The target is ribosome maturation factor RimM from Bacillota: MRKEYIEAGKIVTTHGVKGEVKLYPWCDDPEMFLDIETIYLDAKGQKPMTLEGVRFAKEMPLLKLEGIHSIDDAAKLRDKIIYIHRDDIPMKEGEYLIQDLMGLKVVDIDDGHLYGELTQVSPTGANDVYHIRFADGKERLIPAIPQVVLEVDLDGGVMKIRPLEGLFDDED

The starting minibinder is: RRLFQRRRGRPFERALRTLKAKLKELKFSKKEQREILQAFLKFAARHGLGNVSDFISKLSSLKPEEAREALLKFIEALQ

All structures and outcomes here are computed predictions, and none has been tested by experiment.

The first variant carries the binder substitution Arg7Ile, and predicted affinity falls sharply. In the starting design, this loop arginine hydrogen-bonds to the backbone of target Gly94 and Val149. With isoleucine, the binder cannot be placed reliably on the target. A hydrocarbon side chain cannot make those bonds, which may matter in this particular sequence background. The starting design remains the reference, the design against which each new variant is compared.

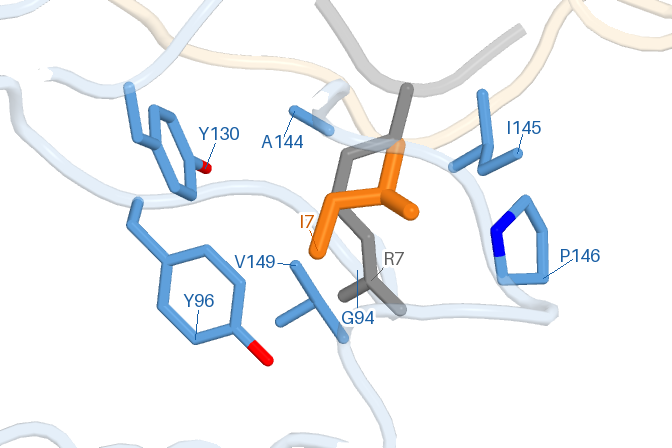
Arg7Ile is shown near target Gly94, Ala144 and Val149, with the old side chain gray, the new one orange and target residues blue. Each close-up shows one of several predicted models, with close polar atoms joined by dashes; the text counts only contacts that most of the models share.

Phe4Arg, in the binder's strand, is predicted to be tolerated, with no clear gain. Phenylalanine rests against a largely hydrophobic target patch that includes Met32, Ile89, Met91 and Leu97. Arginine keeps contact with target Ile89 and Met91, and adds a salt bridge to Asp29 and a hydrogen bond to the Pro90 backbone. The polar gains seem to offset the lost packing, and the reference is unchanged.

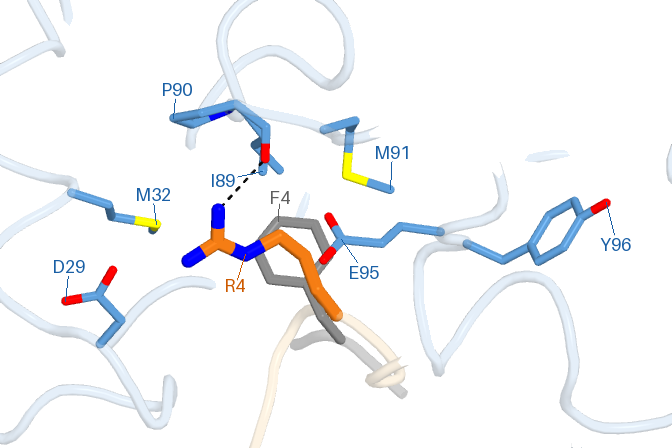
Phe4Arg is shown with target Asp29, Ile89, Pro90 and Met91.

With Phe12Val, in the binder's first helix, the design underperforms in silico. The phenylalanine ring lies against target Thr124, Asn127, Val129 and Pro143, whereas the valine variant yields no trustworthy bound structure. Valine is also hydrophobic, but probably too short to span this surface.

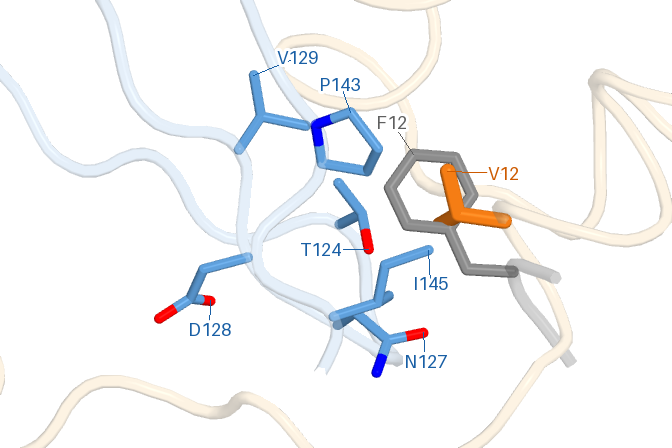
Phe12Val is shown with target Thr124, Asn127, Val129 and Pro143.

Pro11Leu, in the same helix, raises predicted affinity. Neither residue touches the target consistently here. Elsewhere, binder Gln38 gains packing against target Leu141, and binder Phe12 loses contact with target Thr124. These shifts do not explain the gain, although leucine may suit the helix better than proline. The variant becomes the reference.

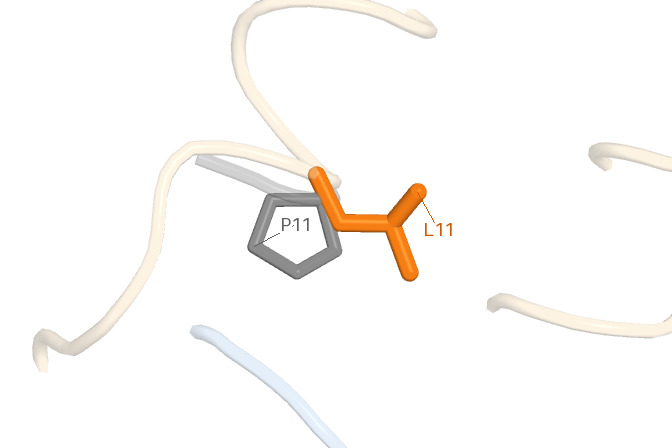
Pro11Leu is shown with no target residue near enough to draw.

Leu41Lys, in the binder's second helix, is predicted to be severely damaging. Leucine sits against target Leu141, Ile142 and Pro143, and with lysine no dependable binding arrangement emerges. The likely cause is the cost of pulling a charged group out of water onto a hydrophobic surface. Leucine stays.

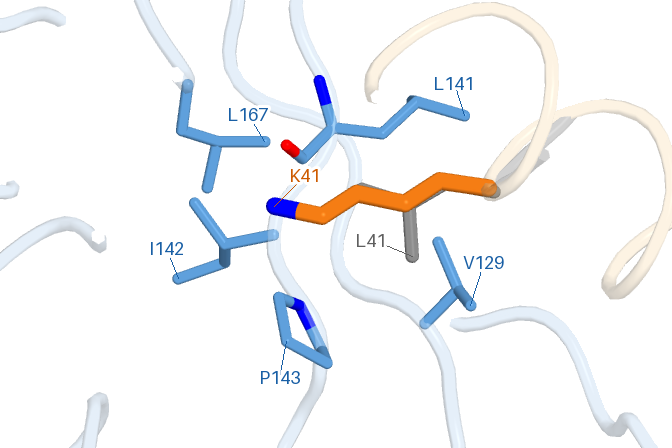
Leu41Lys is laid onto the earlier design's pose, beside target Leu141, Ile142, Pro143 and Leu167.

Gln5Tyr, in the strand, makes the modelled interface deteriorate. Both residues pair with the backbone of target Tyr96. Glutamine also hydrogen-bonds to target Tyr130 and the Gly94 backbone, and tyrosine trades these for wider packing and a bond to the Ala144 backbone. The neighboring binder residues Phe4 and Arg6 lose contacts, suggesting that the bulky ring disturbs the strand's fit. Glutamine is retained.

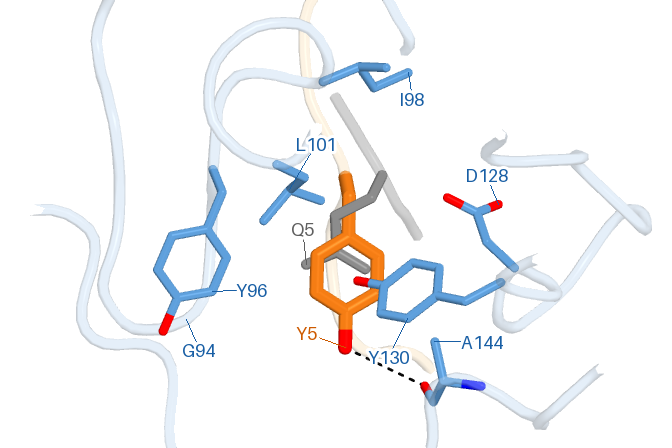
Gln5Tyr is shown with target Gly94, Tyr96, Tyr130 and Ala144.

Phe4Arg, now made alongside binder Leu11, outperforms the reference in silico. Arginine again reaches target Asp29 and the Pro90 backbone, and this time it preserves packing against Met32 as well as Ile89 and Met91. That retained packing may tip the balance. The substitution is carried forward, showing that a neutral change can be worth retesting in a new background.

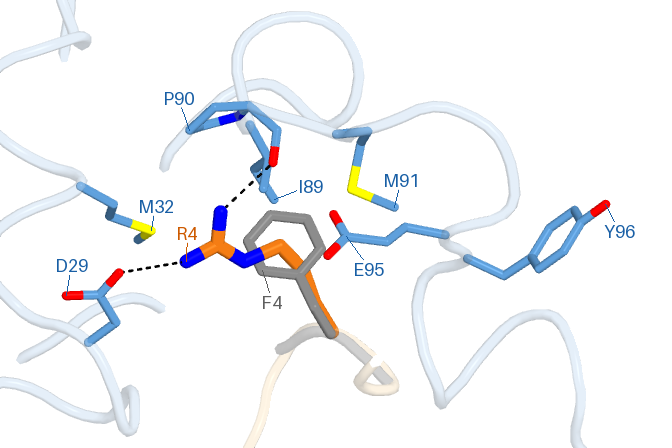
Phe4Arg is shown with target Asp29, Met32, Ile89, Pro90 and Met91.

With Phe12Asn, predicted affinity falls steeply. The ring's contacts with target Thr124, Asn127, Val129 and Pro143 give way to a complex too uncertain to interpret. Asparagine is both short and polar, which may explain why it fares worse than valine did. The reference keeps phenylalanine.

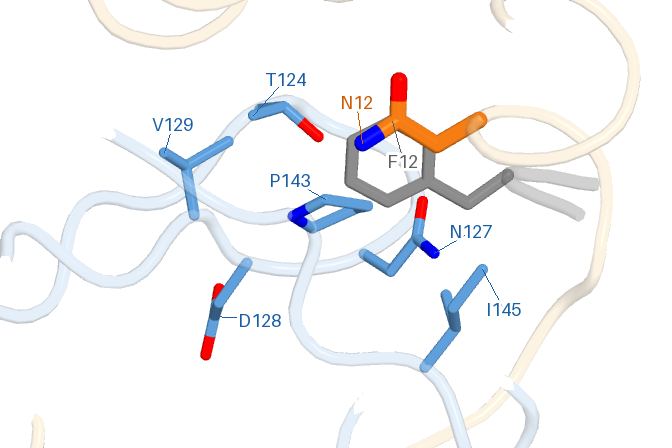
Phe12Asn is shown with target Thr124, Asn127, Val129 and Pro143.

Leu3Gln, in the binder's N-terminal loop, underperforms in silico. Leucine nestles against target Cys27 and Met32. Glutamine instead touches target Ile6 and hydrogen-bonds to the Glu7 backbone, while the main-chain bond to Ile98 survives. The new polar contact apparently does not repay leaving the hydrophobic patch, and the variant is dropped.

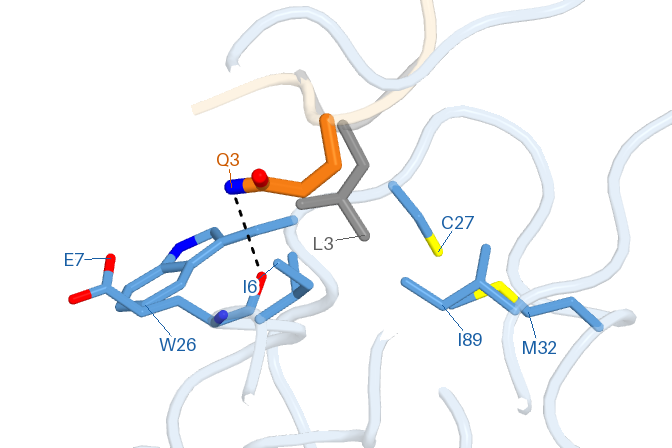
Leu3Gln is shown with target Ile6, Glu7, Cys27 and Met32.

Arg4Pro is predicted to be damaging. Arginine's salt bridge, hydrogen bond and packing are replaced by contact with target Leu97 alone. Binder Leu3 and Gln5 also lose their backbone pairing with target Ile98 and Tyr96, respectively. Proline restricts the backbone and lacks an amide hydrogen, so it probably distorts the strand on both sides. Arginine stays.

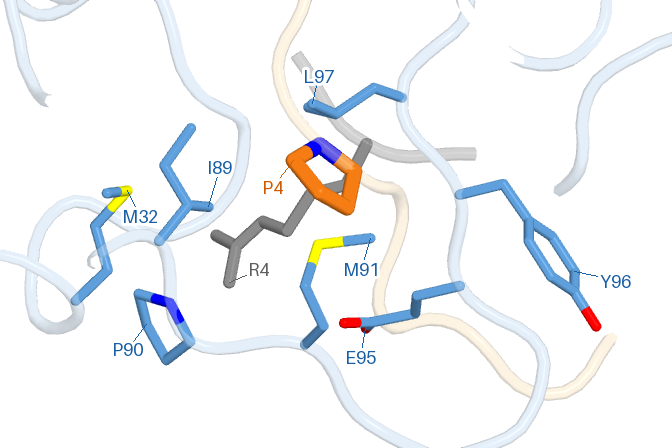
Arg4Pro is shown with target Met32, Ile89, Tyr96 and Leu97.

With Gly48Pro, in the loop before the binder's third helix, the modelled interface deteriorates. Glycine only grazes target Thr124, and proline makes no lasting contact. Farther away, binder Arg4 switches from target Asp29 to Asp28, and binder Arg7 loses its hold on target Glu93 and Gly94. The local contacts explain little, but the loop may need glycine's flexibility. The reference stands.

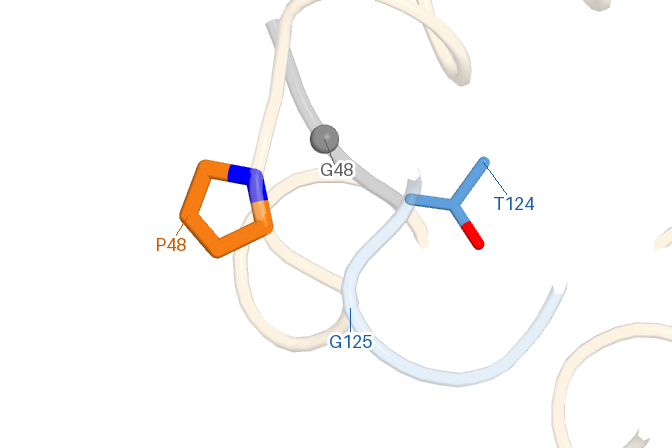
Gly48Pro is shown with target Thr124 and Gly125.

Gly9Gln, in the loop before the first helix, underperforms by a wide margin in silico. Glycine brushes target Asn127, whereas glutamine bonds to it through the main chain and touches target Ala126. However, binder Arg4 loses target Asp29 and Met32, and binder Arg7 loses its bond to target Glu93. A side chain here may reshape the loop at the expense of the preceding segment, and glycine is retained.

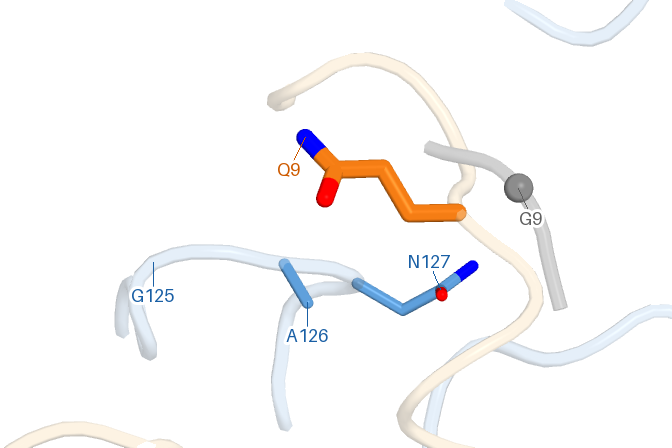
Gly9Gln is shown with target Gly125, Ala126 and Asn127.

Phe12Ile lowers predicted affinity. Isoleucine still meets target Asn127 and Pro143 but no longer reaches Thr124 or Val129. Like valine, it branches close to the backbone and seems to lack the necessary reach. New contacts from binder Glu13 and Lys20 do not rescue the variant.

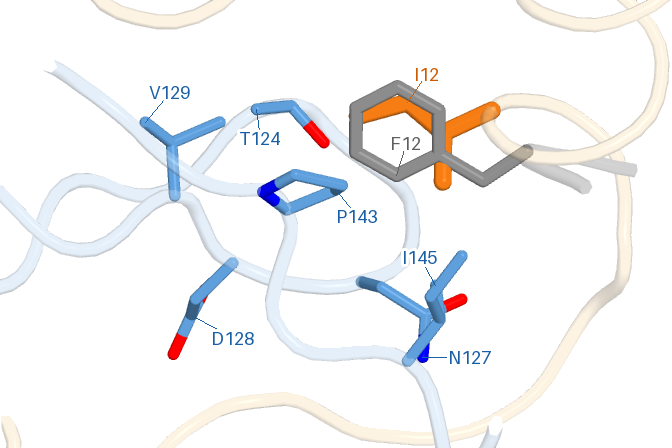
Phe12Ile is shown with target Thr124, Asn127, Val129 and Pro143.

Arg7Tyr leaves predicted affinity about level. In the reference, arginine bonds to the backbone of target Glu93 and touches Gly94, while tyrosine leans on target Asn127 and Pro146. Packing can apparently stand in for the polar contact in this background, but the substitution is not carried forward.

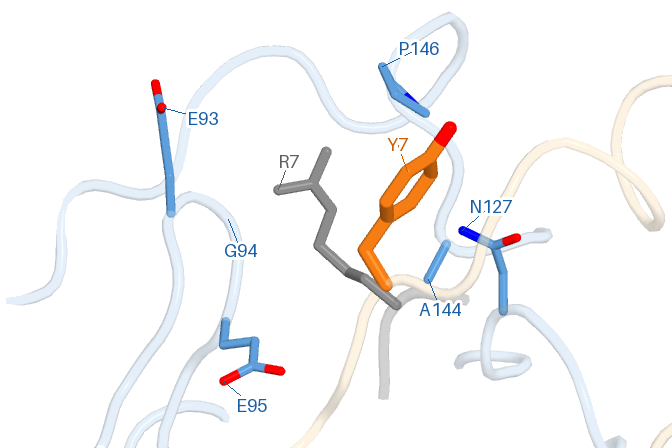
Arg7Tyr is shown with target Glu93, Gly94, Asn127 and Pro146.

Phe12Met is predicted to be advantageous. Methionine keeps target Thr124, Asn127 and Pro143, and exchanges Val129 for Ile145. Its long, unbranched, nonpolar chain plausibly supplies the reach that the shorter replacements lack, while adapting more freely than a ring. Meanwhile, binder Arg4 leaves target Asp29 and takes over the salt bridge to target Asp28 from binder Arg6. This variant becomes the reference.

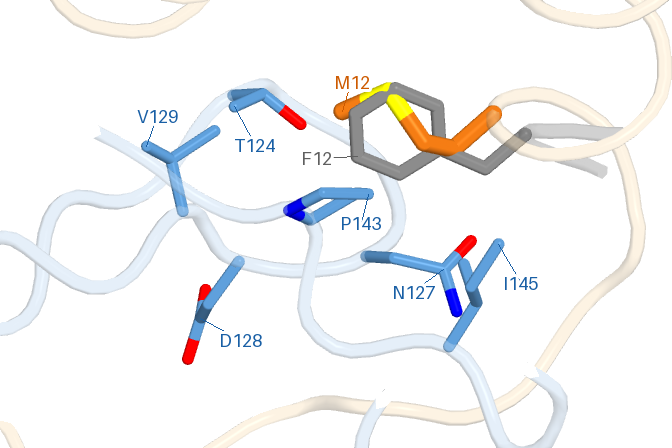
Phe12Met is shown with target Thr124, Asn127, Val129, Pro143 and Ile145.

With Arg7Ile made on this reference, the modelled interface improves. Arginine here touches target Gly94, Ala144 and Val149, with hydrogen bonds to Asn127 and Val149. Isoleucine pairs its backbone with target Gly94 and settles among the hydrophobic Tyr96, Ala144, Ile145, Pro146 and Val149. The same substitution is predicted to be severely damaging in the starting design, so the intervening changes may position the loop to use this patch, though none can be singled out. It is carried forward.

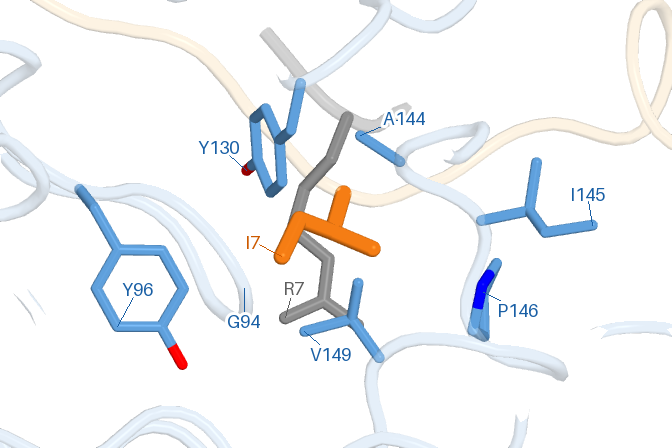
Arg7Ile is shown with target Gly94, Tyr96, Ala144, Ile145, Pro146 and Val149.

The best design overall is Phe4Arg+Arg7Ile+Pro11Leu+Phe12Met, which far outperforms the start in silico and has a confidently predicted interface.

Its sequence is: RRLRQRIRGRLMERALRTLKAKLKELKFSKKEQREILQAFLKFAARHGLGNVSDFISKLSSLKPEEAREALLKFIEALQ

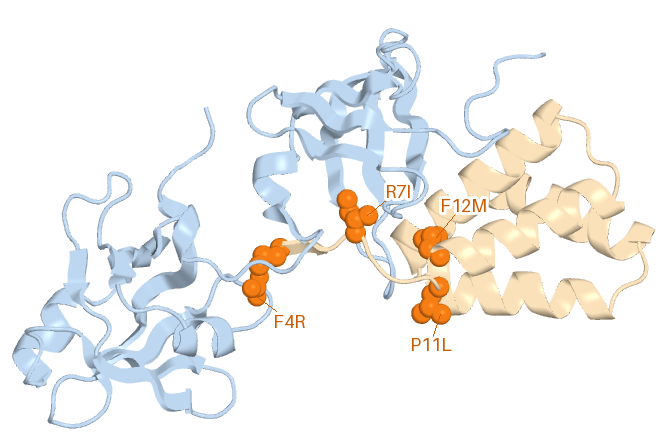
The final complex is shown with the target pale blue, the binder pale orange and the side chains that differ from the start as orange spheres.

The predictions favor a binder whose N-terminal segment pairs backbone to backbone with RimM, with binder Leu3, Gln5 and Ile7 meeting target Ile98, Tyr96 and Gly94. Along this segment, they prefer hydrophobic leucine at position 3 and slim, hydrogen-bonding glutamine at position 5. Position 4 suits arginine, which can lie against target Ile89 and Met91 while reaching Asp28 or Asp29. Position 7 suits isoleucine, facing the target patch from Ala144 to Val149. The gains at both 4 and 7 depend on the rest of the sequence.

In the binder's helices, the predictions favor nonpolar side chains around target Pro143: a long one at position 12, with methionine ahead of phenylalanine, and leucine at position 41. Leucine is also preferred to proline at position 11, where it touches target Ala126 in the final model. The binder changes they disfavor are a short, beta-branched or polar residue at 12, lysine at 41, glutamine at 3, tyrosine at 5, proline at 4, and replacing Gly9 with glutamine or Gly48 with proline.